The target is an HTH HARE-type domain-containing protein from Eubacteriales.

Target sequence: MKFSSNTELARHLIQKFMSDGEVHSKSDIIDYVFSESKKYELRGDMTLSIVSNAIQKMLYNDKTPYIAVRRGEYKLNNSLLREPTPYEKAYKILENARERLRSCFVITLSDSGLDVDALKSVIQRANKIDKLLDDAIQEAEKGQQEMGEQETKETEQQELEGGMQMKL

Starting binder sequence: MKTYKVELPKVDTEEEAKAYIKENPDKPQLVVFGDKALLLTPDKKLYFIDAENDYKPVEVELN

Predicted starting complex, target first:
Amino acid sequence: MKFSSNTELARHLIQKFMSDGEVHSKSDIIDYVFSESKKYELRGDMTLSIVSNAIQKMLYNDKTPYIAVRRGEYKLNNSLLREPTPYEKAYKILENARERLRSCFVITLSDSGLDVDALKSVIQRANKIDKLLDDAIQEAEKGQQEMGEQETKETEQQELEGGMQMKL
Amino acid sequence: MKTYKVELPKVDTEEEAKAYIKENPDKPQLVVFGDKALLLTPDKKLYFIDAENDYKPVEVELN
């Protein structure tokens, strides 16, 4: 692999080290990056400042797939790296649609007074639309949960074949 | 007969409906929560509407 900067290389090595899903300390990550960077042609020295900045951007950022297990100890959260399933994608789209519909629905009412039948009809229609969206969101959630349960059963069957049973 | 447009925000509780109206006091609105609603009319009057009261609007005050 060819890297355009020592920062890019440091990020790659951190990702590679963390990819085993195990818990690693900050110092172990630093040691790995310095040791492995010697195998590459560098455009300058790999410095502690470069490595520490890469760690801060990757492990201290709530938008990355890494979590702190304890103070100063991190691991890859494999569920955050996974490509979203079709159900997870549908869930996100439906939830956004519901939020938009709840806040931007515009209807016409008479201003000649308080038309009880029109008010009743509008309130009932809004509730019916919201229920249809809730039902669709629940179907997407069920599909997502069923995929997770199937993956767990497959893992348990593989562990039984190996003579060990493990529940996730 | 005149007509007016209202936005139809839907929230979950009465407290949320009151807050929505306080944040948007210049627009006619019908804020729905369950089978109830608060209606802010163009003349700035506030009505409570409840299915248990046959959807008959009752003038109320915010607070």
């Amino acid at each position: 692999m060819k890297f355009s900067s020592n920062t890019e290389l440091a990020r790659h090595l951190i990702q590679k080290f963390m990819s085993d899903g195990e818990v690693h300390s900050k110092s172990d990550i630093i040691d790995y990056v310095f040791s492995e960077s010697k195998k590459y042609e560098l455009r300058g020295d790999m410095t502690l400042s470069i490595v520490s900045n890469a760690i801060q951007k990757m492990l201290y950022n709530d938008k990355t797939p890494y979590i702190a297990v304890r103070r100063g100890e991190y691991k890859l959260n494999n569920s955050l790296l996974r490509e979203p399933t079709p159900y997870e994608k549908a869930y996100k789209i439906l939830e956004n649609a519901r939020e938009r519909l709840r806040s931007c629905f515009v209807i016409t009412l008479s201003d000649s007074g308080l038309d009880v039948d029109a008010l009743k009809s509008v309130i009932q229609r809004a509730n019916k639309i919201d229920k249809l969206l809730d039902d669709a969101i629940q179907e997407a959630e069920k599909g997502q949960q069923e995929m997770g349960e199937q993956e767990t059963k497959e893992t348990e069957q593989q562990e039984l074949e190996g003579g060990m049973q493990m529940k996730l | 007969m005149k007509t007016y447009k209202v936005e139809l925000p839907k929230v979950d509780t009465e407290e949320e409906a009151k807050a929505y109206i306080k944040e948007n006091p210049d627009k006619p609105q019908l804020v729905v929560f369950g089978d109830k609603a608060l209606l802010l009319t163009p003349d700035k009057k506030l009505y409570f509407i409840d299915a248990e009261n046959d959807y008959k609007p009752v003038e109320v005050e915010l607070n």

All structures and changes in binding described here are computational predictions that no measurement has confirmed.

Y4L, P9R and K10I in the binder's first strand give what is likely a better binder than the starting sequence. Tyr4 packs against target Leu109, whereas Leu4 hydrogen-bonds to it backbone to backbone and lies against Ser112 and Gly113. Arg9 hydrogen-bonds to the backbone of target Ser103. Ile10 gives up the lysine's salt bridge with target Asp130, but escapes the like charge of Arg102, bonds to that residue's backbone and packs on Leu101 and Ala126. Closer strand pairing and reduced repulsion may both contribute. The mutations are carried forward together as the parent sequence, the best design so far.

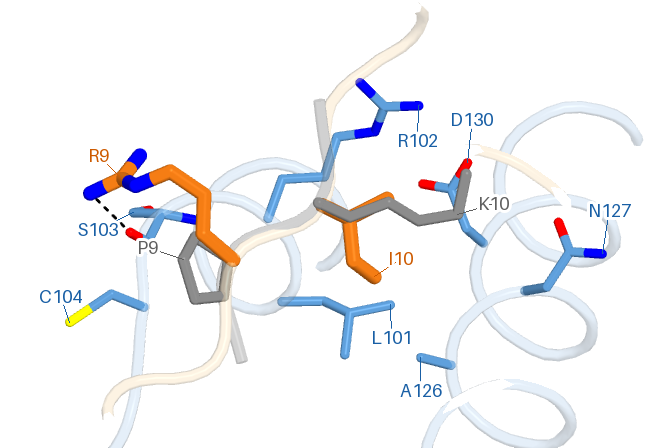
K10I and P9R near Leu101, Arg102, Ser103 and Asp130, with old side chains in gray, new ones in orange and target residues in blue. Dashes in these pictures mark polar contacts in a single prediction; a bond that most other predictions lack is treated as absent in the text.

Assuming the binder acquires K2S, L4V, K5M and K56L, the complex is predicted to be about as stable as before. Ser2 and Val4 keep the backbone bonds to target Asp111 and Leu109, and Met5 still rests on Val106. The shorter Val4 loses target Ser112 and Gly113, while Leu56 gains packing on Val116. These changes may offset one another, and the parent sequence stands.

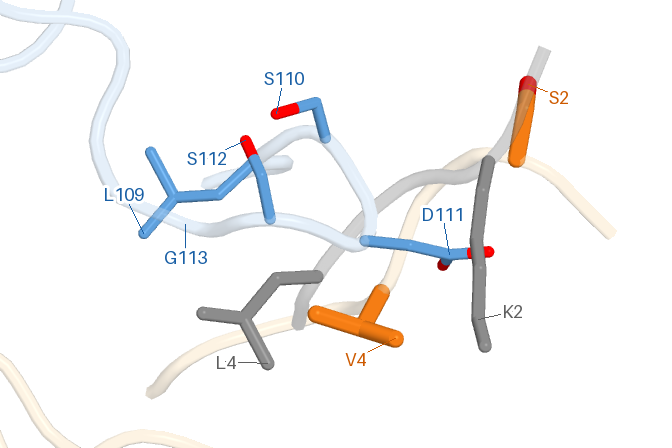
L4V and K2S beside target Leu109, Asp111, Ser112 and Gly113.

From what the model says, K2I, D12T and Y55M likely diminish binding greatly. The variant cannot be placed reliably on the target, so its contacts are unknown. In the parent sequence, Lys2 bonds to the backbone of target Asp111, Asp12 forms a salt bridge with Arg102, and Tyr55 packs on Lys120, Ile123 and Gln124, hydrogen-bonding to the last. Threonine lacks the charge and methionine the hydroxyl, and either loss could matter.

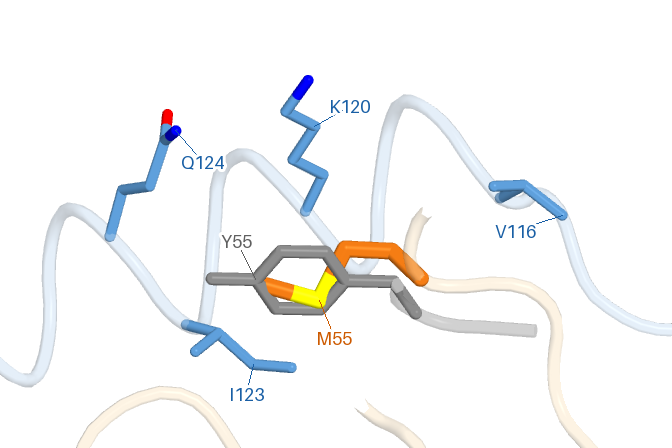
Y55M with target Lys120, Ile123 and Gln124.

With T3E, the binder is likely on par with the parent sequence. Glutamate packs against target Thr108 as threonine does, and its charge finds no evident partner. The mutation is not retained.

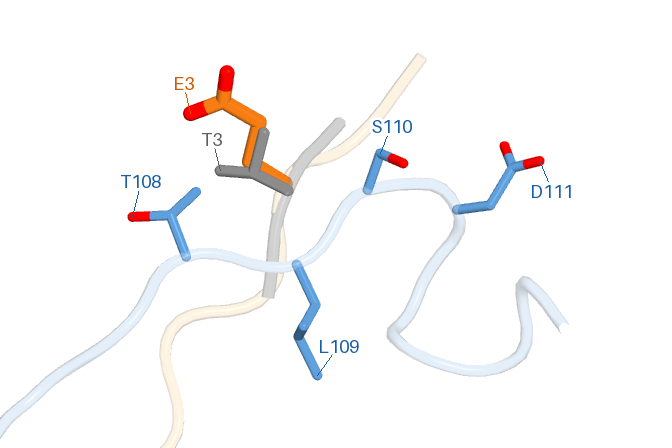
T3E next to target Thr108 and Leu109.

If the binder acquires K5R, the complex is expected to remain about as stable. Both residues carry a positive charge on a long aliphatic stem, and both lie on target Val106. Arginine adds no contact, and Lys5 stays.

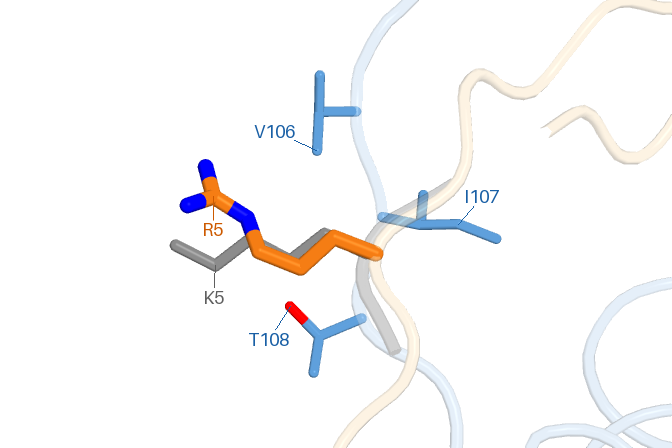
K5R alongside target Val106, Ile107 and Thr108.

According to the model, K2L, T3P, A37S and Y55Q likely weaken binding. Leu2 still bonds to target Asp111 and Ser37 still meets Ile123, but Pro3 only grazes Thr108. Gln55 replaces the tyrosine's broad packing with a backbone hydrogen bond to target Lys120. Binder Leu8 and Leu30 also part from target Val122, and Tyr47 from Leu114. The few contacts gained, mainly around Lys120, apparently fail to offset this loss of nonpolar packing.

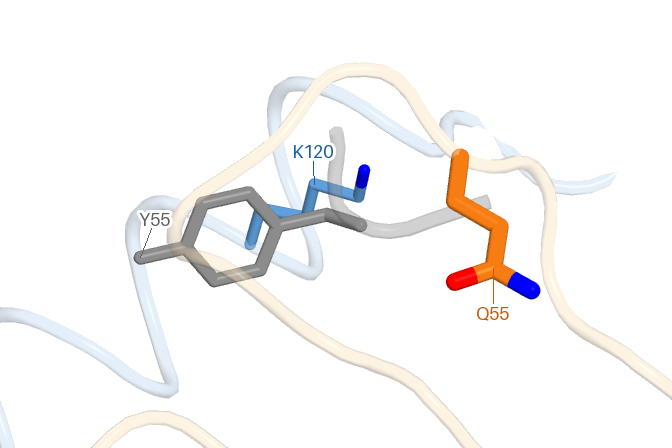
Y55Q near target Lys120, with the old binder superimposed on the new pose.

K2I, L8N, L30V and L39I together yield what is likely a far poorer binder than the parent sequence. No dependable binding arrangement emerges. Binder Leu8 normally packs on target Phe105, Ile107 and Val122, and Leu30 on Leu119 and Val122, while Leu39 makes only marginal contact. Asparagine would bring a polar amide into this hydrophobic patch and valine would shorten the reach toward it, although neither effect is isolated.

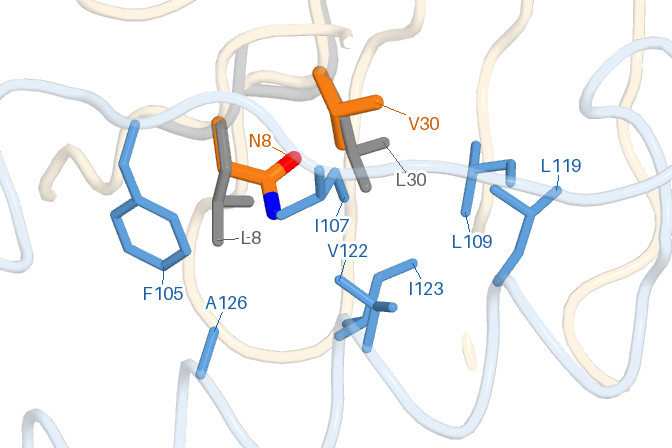
L8N and L30V near target Phe105, Ile107, Leu119 and Val122, with the variant superimposed on the earlier design's pose.

Assuming the binder acquires L8F, the complex is predicted to be more stable. Phe8 preserves the backbone bond to target Phe105 and the packing on Phe105, Ile107 and Val122, and extends to Ala126. The larger, wholly nonpolar ring probably fills the space between the target's strand and helix more completely. The gain comes even though binder Arg9 and Ile10 lose their hydrogen bonds; elsewhere, Lys2 gains a backbone bond to target Ser112. L8F joins the parent sequence.

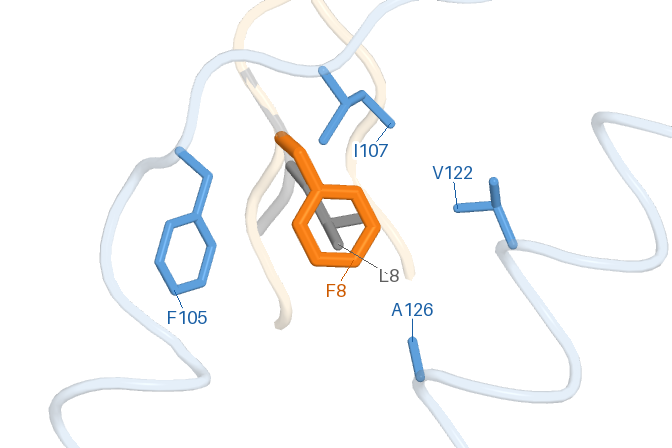
L8F among target Phe105, Ile107, Val122 and Ala126.

The model suggests that K2R, R9N and Y55L greatly diminish binding. Arg2 forms a salt bridge with target Asp111 but loses the bond to Ser112, and Asn9 bonds to the backbone of Cys104. Leu55 makes a backbone bond to target Lys120 without reproducing the tyrosine's packing, some of which passes to binder Ala51. Phe8 also loses target Val122, and Leu4 loses Ser112 and Gly113. The new polar contacts seem a poor exchange for the disturbed packing.

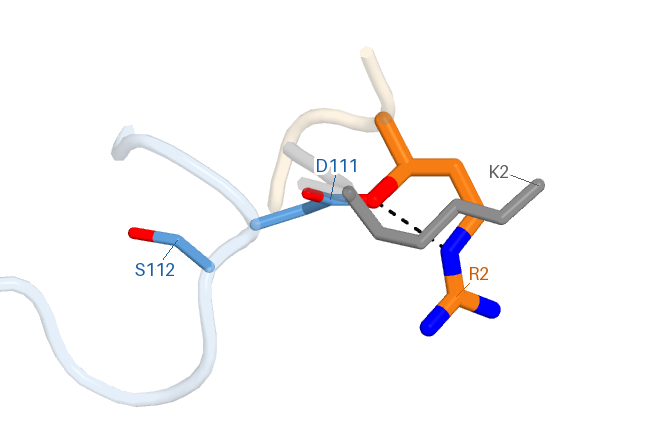
K2R beside target Asp111 and Ser112.

A binder carrying F8Y, L30M, Y47T and I49Y is likely much poorer than the parent sequence. Tyr8 keeps most of the phenylalanine's contacts but exchanges target Ala126 for Val106, and its hydroxyl may suit these nonpolar surroundings badly. Met30 adds target Ile107. Thr47 no longer reaches target Leu114, which Tyr49 picks up while giving up Ile123. Reduced coverage of the target's helix is another possible cause.

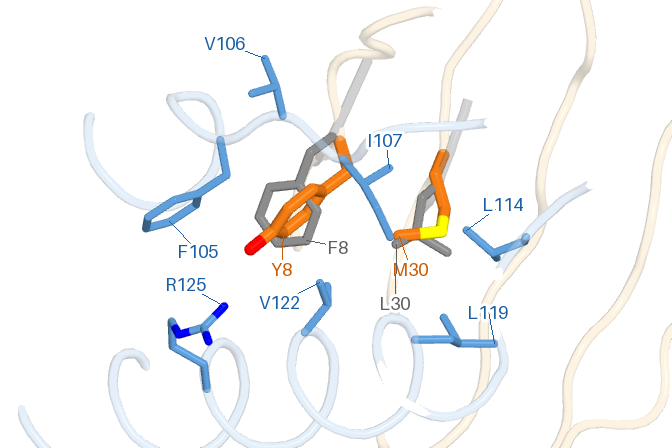
F8Y and L30M near target Phe105, Ile107, Leu119 and Val122.

Should the binder acquire G34H, the complex is predicted to be about as stable as before. Glycine and histidine alike only brush target Ile123 and Asn127, so this binder loop appears to have room for a side chain that contributes little. Gly34 is kept.

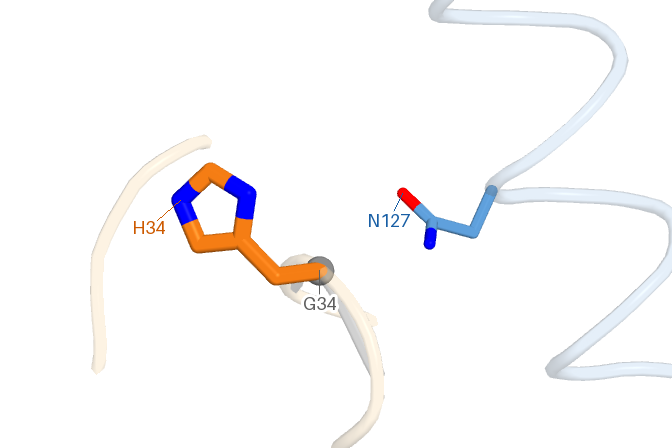
G34H near target Asn127.

From what the model says, M1K, L4S and V6E likely reduce binding sharply. Lys1 loses the methionine's contact with target Asp111. Ser4 keeps the backbone bond to target Leu109 but not the packing on Ser112 and Gly113. Glu6 retains the valine's backbone bond and contacts, which places a carboxylate against target Ile107 and Leu109. Shielding that charge from water is plausibly costly even while the strands stay paired.

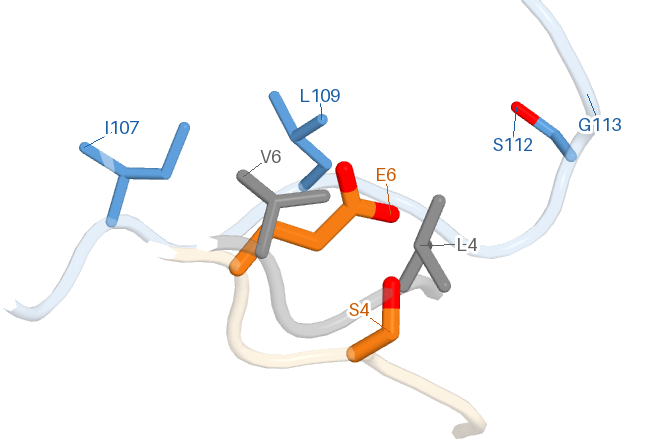
V6E and L4S with target Ile107, Leu109, Ser112 and Gly113.

E7I, F8V and R9S make for what is likely a poorer binder than the parent sequence. Ile7 loses the glutamate's packing on target Cys104, and Ser9, like the arginine, makes little contact. Val8 still meets target Phe105, Ile107 and Val122 but falls short of Ala126. Binder Leu30 and Val32 pick up target Val122 and Ala126, yet this may not replace the bulk of the ring.

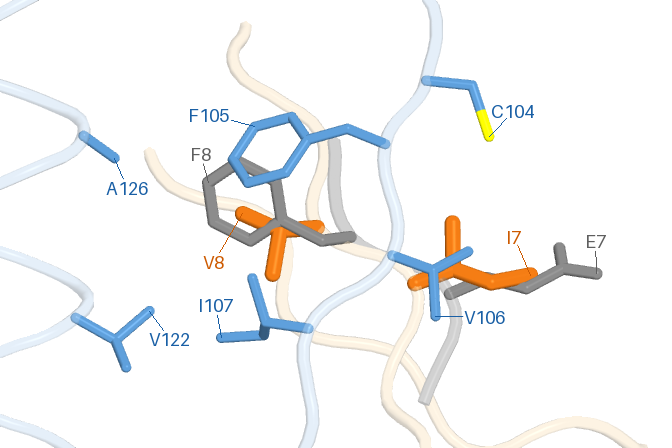
F8V and E7I near target Cys104, Phe105, Ile107, Val122 and Ala126.

Assuming the binder acquires K2L, F8I and I10Y, the complex is expected to be far less stable. The model settles on no credible pose. Ile8 would remove the ring from the patch around target Phe105, while Tyr10 would need more room than isoleucine among Leu101, Arg102, Ala126 and Asp130. Both are possible causes, and the loss of binder Lys2 cannot be excluded.

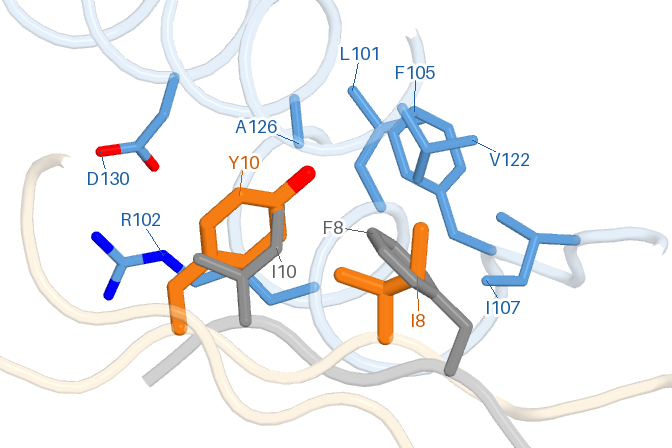
F8I and I10Y with target Leu101, Arg102, Phe105, Ala126 and Asp130.

In the model, T3E, E7L, N24K and F33Y likely enhance binding. Glu3 and Leu7 pack on target Thr108 and Cys104 as their predecessors do, and neither Lys24 nor Tyr33 has a lasting target contact. Binder Leu4, Phe8 and Ile10 even lose target Gly113, Ala126 and Asp130, respectively, so the contacts do not account for the gain. Leucine may suit the cysteine better than glutamate does, but only T3E has been tried alone, with little effect. All four mutations enter the parent sequence.

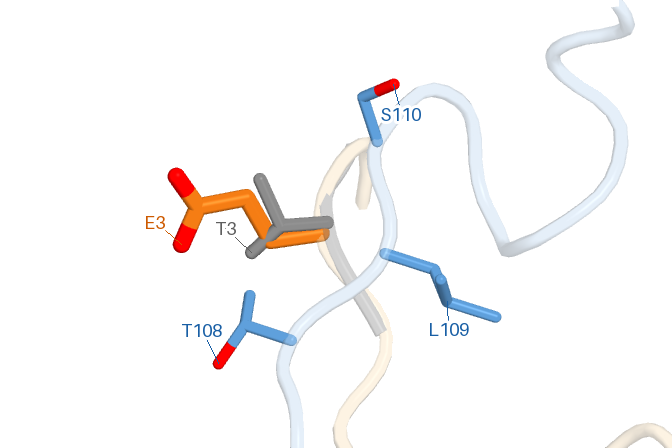
T3E beside target Thr108, Leu109 and Ser110.

With V6S, K36N and Y55I, the binder is likely far poorer than the parent sequence. Its position on the target is too uncertain to assign contacts. Serine would put a small polar group where binder Val6 packs on target Ile107 and Leu109, and Ile55 cannot offer the tyrosine's side-chain hydrogen bond to Gln124. Binder Lys36 only skims target Ile123, making it a less obvious cause.

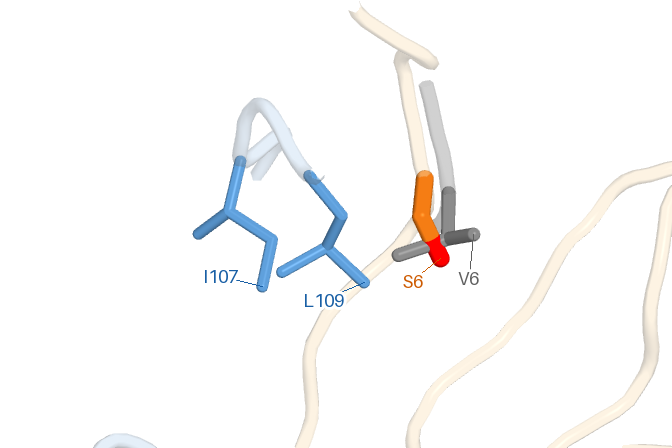
V6S next to target Ile107 and Leu109.

If the binder acquires L7D, L30P and D35E, the complex is predicted to be much less stable. No trustworthy pose is obtained. Asp7 would set a charge beside target Cys104, though glutamate is accommodated there in earlier designs, and binder Asp35 lies at the fringe of the interface. Pro30 is perhaps more disruptive: it replaces a leucine that packs on target Leu109 and Leu119, and removes a backbone NH from the binder's second strand.

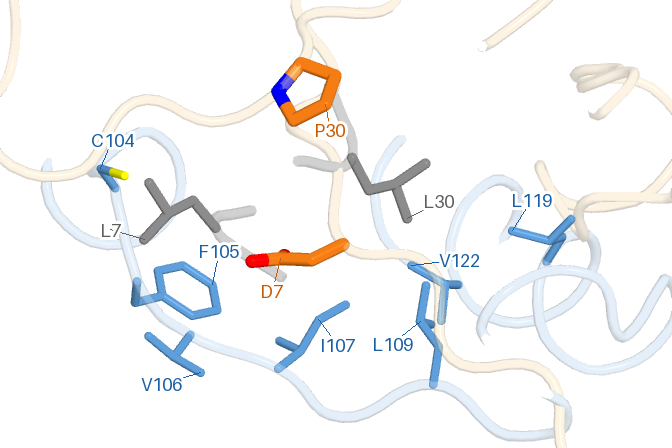
L30P and L7D near target Cys104, Leu109 and Leu119.

The model indicates that L4F, K5R, L7M and L30I likely diminish binding severely. Arg5 and Met7 preserve the contacts with target Val106 and Cys104. Phe4 keeps its backbone bond but leaves target Ser112 for Leu109, Ser110 and Asp111, and binder Lys2 loses its bond to Ser112. Ile30 gives up the leucine's packing on target Leu109 and Leu119. Since K5R alone changes little, the bulk at position 4 and the altered branching at position 30 are the likelier causes.

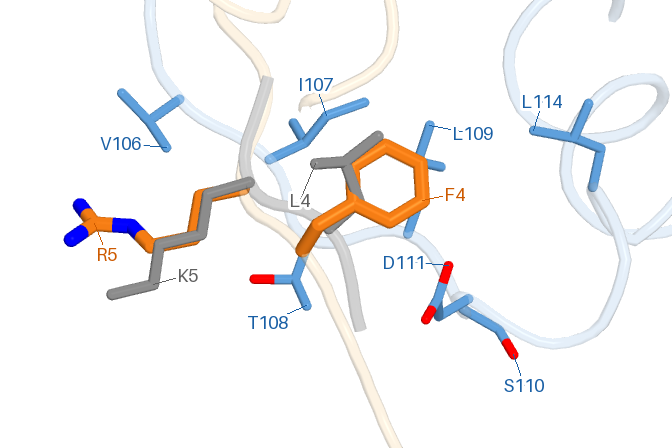
L4F and K5R along target Val106, Leu109, Ser110 and Asp111.

K5L, F8Y, G34A and Y47V produce what is likely a much poorer binder than the parent sequence. Leu5 adds target Thr108, Ala34 gains a backbone bond to Asn127, and Val47 still touches Leu114. Tyr8, however, trades side-chain packing on target Phe105 and Val122 for Cys104 and Ala126, and binder Leu30 loses Leu119. The hydroxyl may displace the ring, though both variants containing Tyr8 also replace Tyr47, so the two effects cannot be separated.

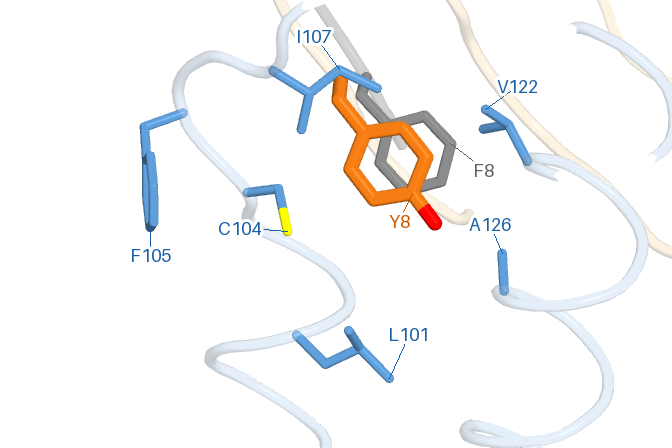
F8Y among target Cys104, Phe105, Ile107, Val122 and Ala126.

The best design overall carries T3E, Y4L, E7L, L8F, P9R, K10I, N24K and F33Y. It is predicted to bind far better than the starting sequence, with a confidently modelled interface.

Final binder sequence: MKELKVLFRIVDTEEEAKAYIKEKPDKPQLVVYGDKALLLTPDKKLYFIDAENDYKPVEVELN

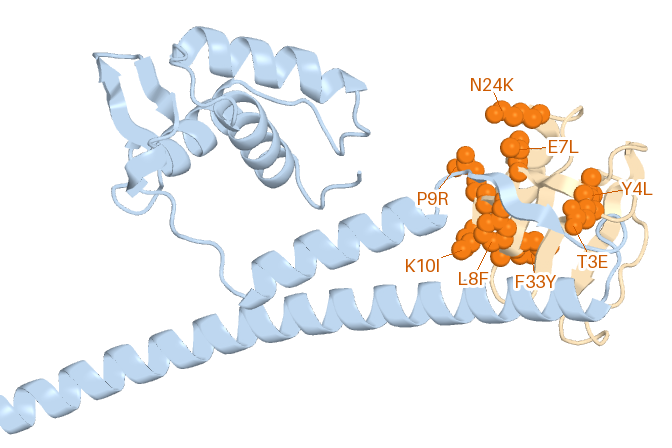
The final complex, with the target in pale blue, the binder in pale orange and side chains that differ from the start as orange spheres.

For this target, the predictions favor a binder strand that pairs with the target's own, through backbone bonds from positions 4, 6 and 8 to Leu109, Ile107 and Phe105, extended by position 2 at Asp111 and Ser112. The even positions from 4 to 10 are best nonpolar: leucine or valine at 4, valine at 6, phenylalanine at 8 and isoleucine at 10. Phe8 has the clearest support, as the only mutation shown to improve predicted binding on its own. Positions 3 and 5 tolerate some substitution, as does loop position 34.

The favored design also covers the target's helix and the adjoining Leu114 with hydrophobic side chains. Binder Leu30 and Ile49 meet Leu119, Val32, Ala37 and Ile49 meet Ile123, and Tyr47 and Pro57 meet Leu114. At the margins, binder Tyr55 packs on the helix and hydrogen-bonds to Gln124, and Asp12 pairs with target Arg102.

The predictions argue against polar or charged residues at binder positions 6 and 8, a smaller side chain in place of Phe8, and replacement of Leu30, Tyr47 or Tyr55, although these cautions rest on variants with several mutations. They give little reason to trade well-fitted nonpolar packing for an extra hydrogen bond or salt bridge.